# Fitting a nanobody to a core-binding domain

On one helix of a core-binding (CB) domain-containing protein from Nitrosopumilus sp. sits an aspartate that the starting nanobody cradles with its CDR2 loop. The other binding loops, CDR1 and CDR3, reach a neighbouring helix of this target.

Target sequence: MSIKISTLLKKIDLLNSKENATVIIDFYNYIQDKGSSENHIINNLKVIIEYVSYLNETKLYDVDKKEHIITFLNIKIKDGLIDPEKRWITTWNHYLNRLKLFFRWLHNYHKTHLQISYPVMMEVQMKIGLRRILSK

Starting nanobody: QVQLVESGGGLVQAGGSLRLSCAASGSTVIGYELGWYRQAPGKQREVVATSLLERYTTYADSVKGRFTISRDNDKNTVDLQMNNLKPEDTADYYCRAERRAGFPDTTDYWGQGTQVTVSS

Folding the sequences together gives this model.
Amino acid sequence: MSIKISTLLKKIDLLNSKENATVIIDFYNYIQDKGSSENHIINNLKVIIEYVSYLNETKLYDVDKKEHIITFLNIKIKDGLIDPEKRWITTWNHYLNRLKLFFRWLHNYHKTHLQISYPVMMEVQMKIGLRRILSK
Amino acid sequence: QVQLVESGGGLVQAGGSLRLSCAASGSTVIGYELGWYRQAPGKQREVVATSLLERYTTYADSVKGRFTISRDNDKNTVDLQMNNLKPEDTADYYCRAERRAGFPDTTDYWGQGTQVTVSS
């Protein structure tokens, strides 16, 4: 059974940061308005909710270094004895791609509203991280 | 696109209770902040309570502890339970659904309102 959007919304409702929860709802509205399929919405929200849960009370707007993202993504790395086919690489890249879309949107959303700019370097650094993981 | 219909207004004595309901139709309100606003004669419309999802709620200071907002995304409704009503709560009450979809988004919807009168 696939997870429902209503289940994901309940998970957002349980987050410790109202500010971060509000950002996730704004992103949900954004990808819905772009005409995204239900599965596309679900796949993005799963990753973002997991990441925001990992951040706990750290504000999404305070994430400005790739190390914050890489540390979270590296949780998906598995030992070759447990995962001999290295299936974690696909998961890691999937999570990276969803976070790249989310932070690119957040950066543009933030720039149109606030004077404090979120650095554009996140996109470049995430591409560098993707190539490094894939070369292993 | 979203239509809001309020119900549950009426005449009640001071100290009484009343429950307002707002039913949304046309599309789901899941991505919306829902709220109740009121306007007394000769006064500006003011926020009474808001709800983003089920847990993130706000209340005007004048109604804290007496009013409770609740929403049901499956039924596409938002309710306002009003307890210990006072004559100063007399107003037209309006339901609002506000959606942020790329800032600044000005998309919002209002109901036509329901009258609440609290007699002493």

All structures and binding effects here are computed predictions, not laboratory measurements. Numbering runs sequentially along each chain, without an antibody scheme. Swapped residues belong to the binder, and the partners they touch belong to the target.

## 1. Positions 52, 56 and 103

The first variant puts phenylalanine in place of Leu52, lysine in place of Tyr56 and tyrosine in place of Phe103. Leu52 touches target Thr22, Tyr56 lies against Asp13, Lys18 and Ala21, and Phe103 grazes Tyr109.

Judged against the start, predicted binding falls sharply. No reliable pose emerges, though lysine may be repelled by target Lys18.

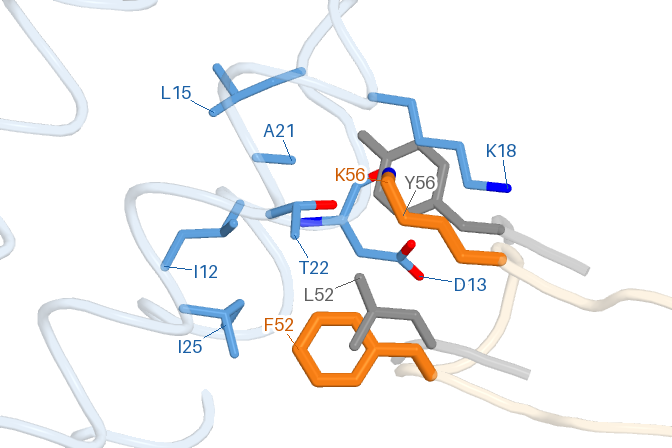
Lysine in place of Tyr56 and phenylalanine in place of Leu52 (old gray, new orange), near target Lys18 and Thr22 (blue). In every panel, a dashed line is a polar contact in that particular model; a bond that most other predictions lack is treated as absent in the text.

## 2. Positions 52 and 54

Phenylalanine in place of Leu52, beside Thr22, now accompanies valine in place of Glu54, whose backbone hydrogen-bonds to the like-charged target Asp13.

Predicted recognition is poorer. Val54 keeps that bond and Phe52 adds Ile25, but binder residues 30, 53 and 56 lose contacts, perhaps because the ring crowds the interface.

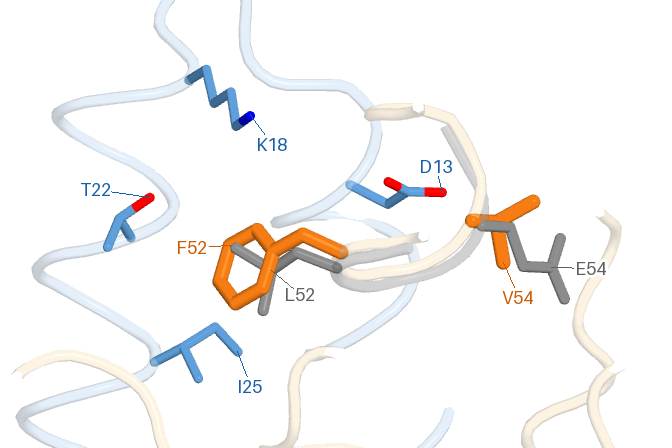
Phenylalanine in place of Leu52 and valine in place of Glu54, near target Asp13 and Thr22.

## 3. Position 104

Tyrosine goes in place of Pro104, a CDR3 residue without a lasting target contact.

By the model's reckoning, this is a stronger binder, and it becomes the current lead. Tyr104 only brushes Lys111, but binder Ala101 now meets Tyr30, while Tyr56 and Arg99 gain hydrogen bonds. Removing the rigid proline may let the loop settle.

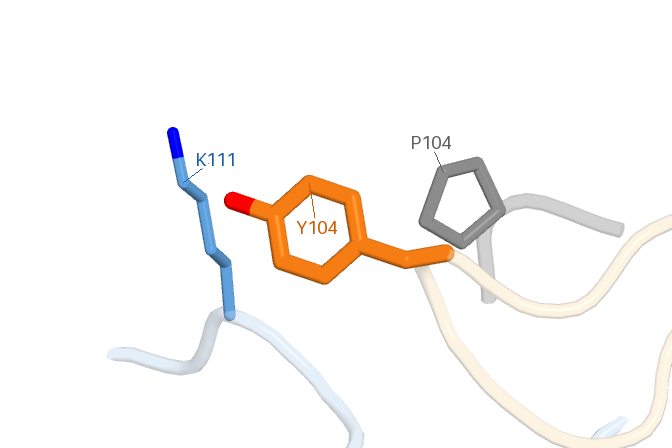
Tyrosine in place of Pro104, near target Lys111.

## 4. Positions 31, 53 and 56

Proline goes in place of Gly31, and phenylalanine in place of both Leu53 and Tyr56. Gly31's backbone bonds to Asn29, Leu53 nestles among Leu9, Ile12 and Ile25, and Tyr56 bonds to the target's backbone.

Against the current lead, predicted binding is greatly diminished, with no dependable pose. Proline's constrained backbone or extra bulk at 53 could be responsible.

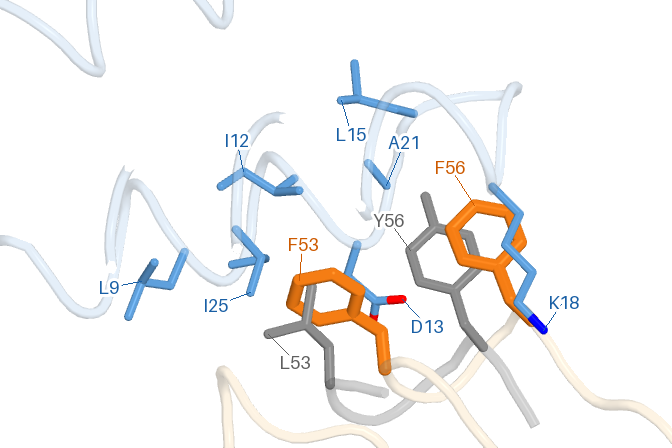
Phenylalanine in place of Tyr56 and Leu53, near target Ile12, Lys18 and Ile25.

## 5. Positions 31, 58 and 103

This variant has threonine in place of Gly31, glutamate in place of Thr58 and tyrosine in place of Phe103. In the current lead, Gly31 bonds to Asn29, Thr58 skims Lys18 and Phe103 rests on Tyr109.

Modelled recognition is better, and all three swaps carry forward. Thr31 bonds to Asn29 and touches Tyr28, Glu58 forms a salt bridge with Lys18, and Tyr103 shifts to His110. Charge pairing and added packing may both help.

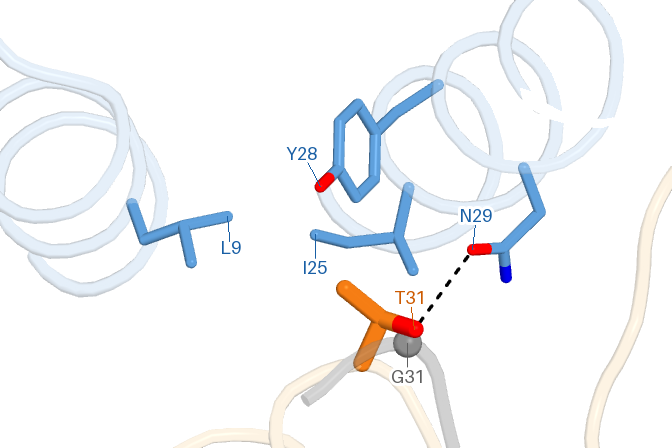
Threonine in place of Gly31, near target Tyr28 and Asn29.

## 6. Positions 30, 56 and 101

Tryptophan goes in place of both Ile30, which touches Leu9, and Ala101, which touches target Asn29 and Tyr30. Glutamine goes in place of Tyr56, beside Lys18.

The model rates this a much weaker binder. Trp101 reaches more of the target and Gln56 keeps similar partners, but binder Thr31 and Arg99 lose hydrogen bonds to Asn29. Crowding or the missing ring at 56 may be the cause.

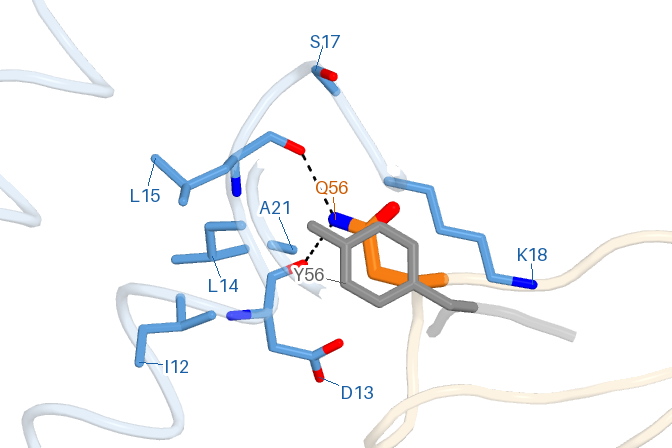
Glutamine in place of Tyr56, near target Asp13, Lys18 and Ala21.

## 7. Positions 58, 100 and 104

Next come glutamine in place of Glu58, lysine in place of Arg100 and aspartate in place of Tyr104. Glu58 and Arg100 form salt bridges with Lys18 and Asp26, and Tyr104 leans on Lys111.

Predicted binding is essentially unchanged, and the current lead stays. Both bridges and the Lys111 contact disappear, suggesting that none is essential.

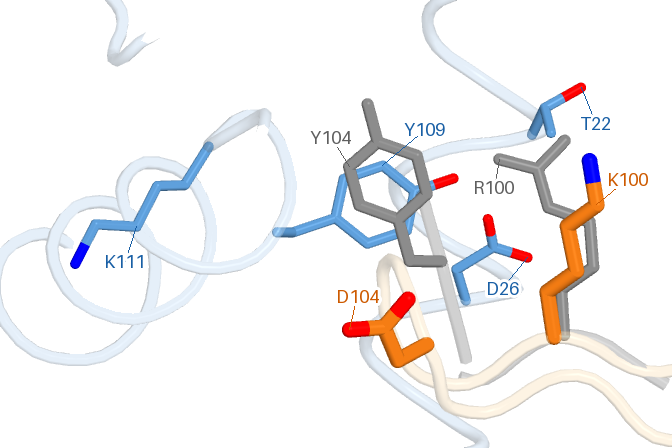
Lysine in place of Arg100 and aspartate in place of Tyr104, near target Asp26 and Lys111.

## 8. Positions 30 and 104

Valine goes in place of Ile30, beside Leu9, and histidine in place of Tyr104, beside Lys111.

Predicted recognition is intact, though neither swap is kept. Val30 still reaches Leu9 while His104 has no stable partner, so contact from 104 again looks dispensable.

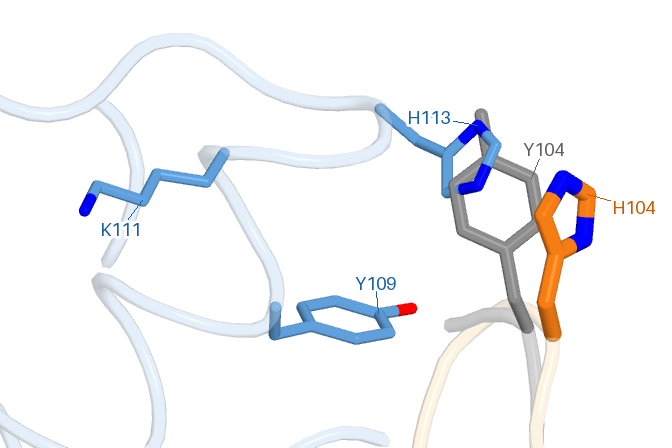
Histidine in place of Tyr104, near target Lys111 and His113.

## 9. Positions 53 and 104

Valine in place of Leu53 shortens the side chain meeting Ile12, Asp13 and Ile25. Glutamate in place of Tyr104 puts an acid by Lys111.

The model expects a far weaker binder and finds no convincing pose. Since 104 has tolerated aspartate, the likelier cause is valine underfilling a hydrophobic patch.

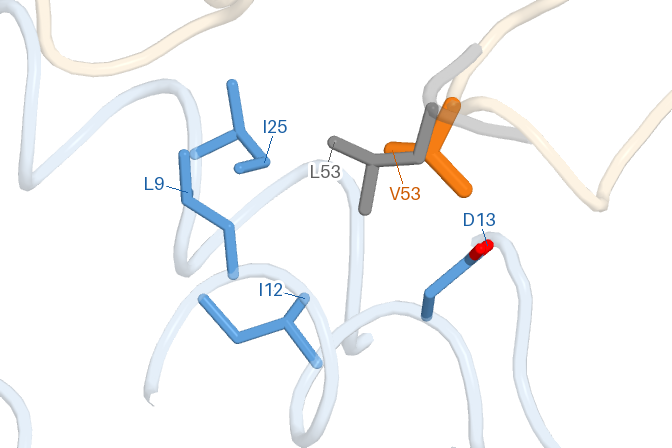
Valine in place of Leu53, laid onto the earlier pose near target Ile12 and Ile25.

## 10. Positions 52, 100 and 102

Isoleucine goes in place of both Leu52, on Thr22, and Arg100, paired with Asp26. Histidine goes in place of Gly102, which grazes Asp26.

Computed binding matches that of the current lead, which stays. Ile52 loosens, Ile100 keeps the backbone bond to Asn29, and His102 bonds to Asp26, possibly offsetting the lost salt bridge.

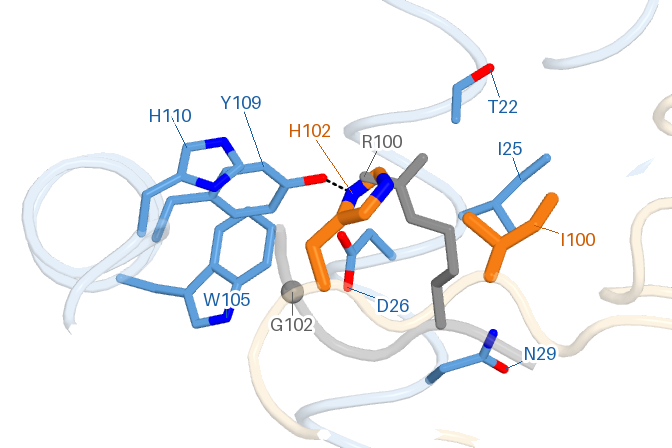
Isoleucine in place of Arg100 and histidine in place of Gly102, near target Asp26 and Asn29.

## 11. Positions 56 and 103

Phenylalanine goes in place of Tyr56, which bonds to the backbone of Ile12 and Leu15, and arginine in place of Tyr103, which touches His110.

Predicted recognition improves, making this the current lead. Phe56 gives up those bonds but adds packing against Leu15 and Ser17, while Arg103 spans Tyr109 and His110. The ring may sit more snugly without its hydroxyl, though either swap could supply the gain.

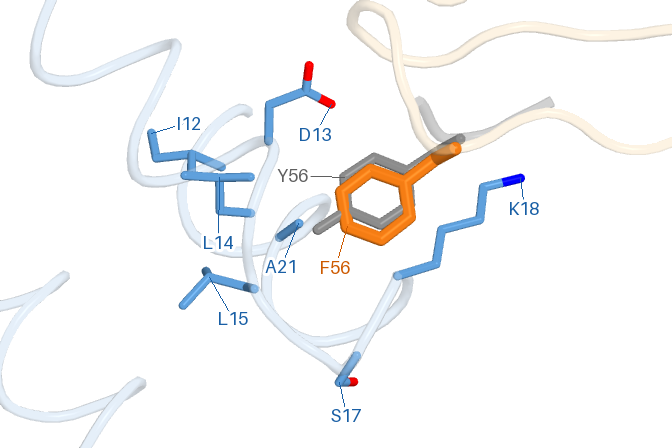
Phenylalanine in place of Tyr56, near target Leu15, Ser17 and Lys18.

## 12. Positions 53 and 100

Isoleucine goes in place of Leu53, on the Ile12 and Ile25 patch, and asparagine in place of Arg100, which engages Asp26, Asn29 and Tyr109.

By the model's reckoning, this is a weaker binder. Ile53 keeps its partners, but Asn100 holds only Asn29, and binder Arg99 releases Gln32. A looser CDR3 or isoleucine's different branching could explain it.

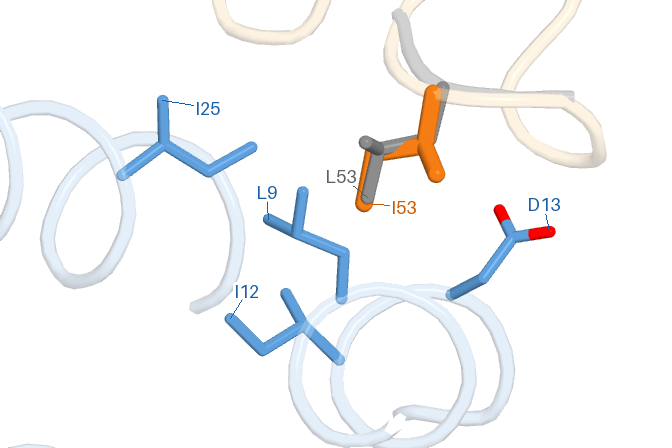
Isoleucine in place of Leu53, near target Ile12 and Ile25.

## 13. Positions 50, 55 and 99

This variant puts isoleucine in place of Thr50, tyrosine in place of Arg55 and leucine in place of Arg99. Thr50 brushes Lys18, Arg55 covers Asp13 and Leu14, and Arg99 links Asn29, Gln32 and Asp33.

Predicted binding drops steeply, leaving no trustworthy pose. Removing both arginines from beside target aspartates is a plausible cause.

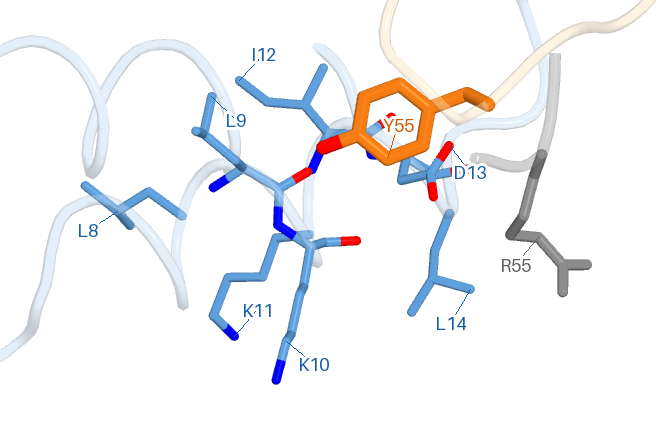
Tyrosine in place of Arg55, laid onto the earlier pose near target Asp13 and Leu14.

## 14. Positions 56 and 102

Tyrosine returns in place of Phe56, against Leu15 and Ser17, with glutamate in place of Gly102, near Asp26.

Modelled recognition is poorer, even though Glu102 pairs with target Lys34. Tyr56 regains its hydrogen bonds but sheds packing, which may matter more. An acid near Asp26 could also hurt.

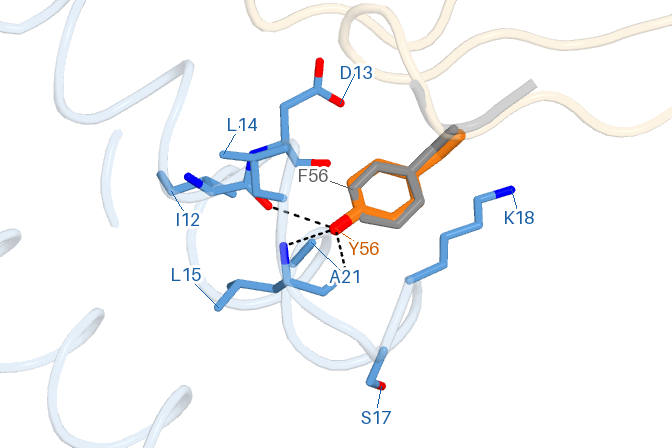
Tyrosine in place of Phe56, near target Ile12, Leu15 and Ser17.

## 15. Position 56

The only swap is leucine in place of Phe56, which contacts Asp13, Leu15, Ser17, Lys18 and Ala21.

The model predicts a weaker binder. Leu56 misses Leu15, Ser17 and Ala21, suggesting that this spot rewards a broad ring over a smaller hydrophobic group.

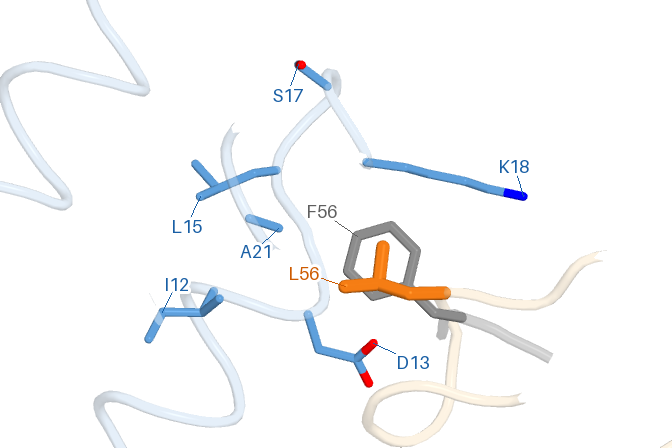
Leucine in place of Phe56, near target Leu15, Ser17 and Ala21.

## 16. Positions 99, 100 and 101

CDR3 receives tryptophan in place of Arg99, valine in place of Arg100 and phenylalanine in place of Ala101. The arginines pair with target Asp33 and Asp26, and the alanine sits against Asn29 and Tyr30.

Against the current lead, predicted binding is much diminished, and no clear pose emerges. Hydrophobic bulk probably suits this polar, acidic stretch poorly.

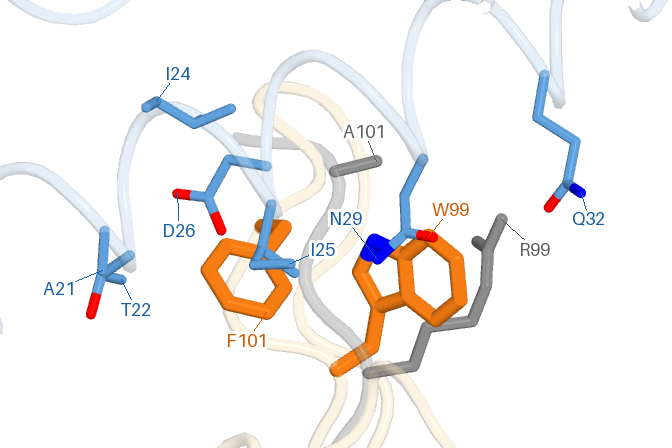
Phenylalanine in place of Ala101 and tryptophan in place of Arg99, near target Asp26, Asn29 and Gln32.

## What the predictions favor

The best design is variant 11, predicted to bind far better than the start. It carries Thr31, Phe56, Glu58, Arg103 and Tyr104.

Final nanobody: QVQLVESGGGLVQAGGSLRLSCAASGSTVITYELGWYRQAPGKQREVVATSLLERFTEYADSVKGRFTISRDNDKNTVDLQMNNLKPEDTADYYCRAERRAGRYDTTDYWGQGTQVTVSS

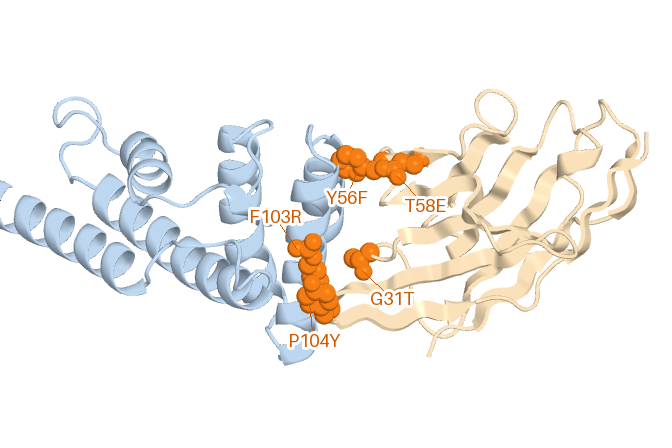
The final complex, with the target pale blue, the binder pale orange and side chains that differ from the start as orange spheres.

In CDR2, the predictions favor leucine at 53 against target Ile12 and Ile25, phenylalanine at 56 between Asp13 and Ala21, and backbone hydrogen bonds from 54 and 55 to Asp13. Threonine at 31, glutamate at 58 and arginine at 103 suit their partners, although each arrives with other swaps.

In CDR3, they favor arginine at 99 facing Gln32 and Asp33, a small residue at 101, and replacing proline at 104. Position 100 can lose its charge in some combinations, and the tolerated ones keep its backbone bond to Asn29.

The changes to avoid, mostly inferred from combined swaps, are reshaping Leu53, removing the ring at 56, adding bulk at 52 or 101, and trading the arginines at 55 and 99 for hydrophobic side chains.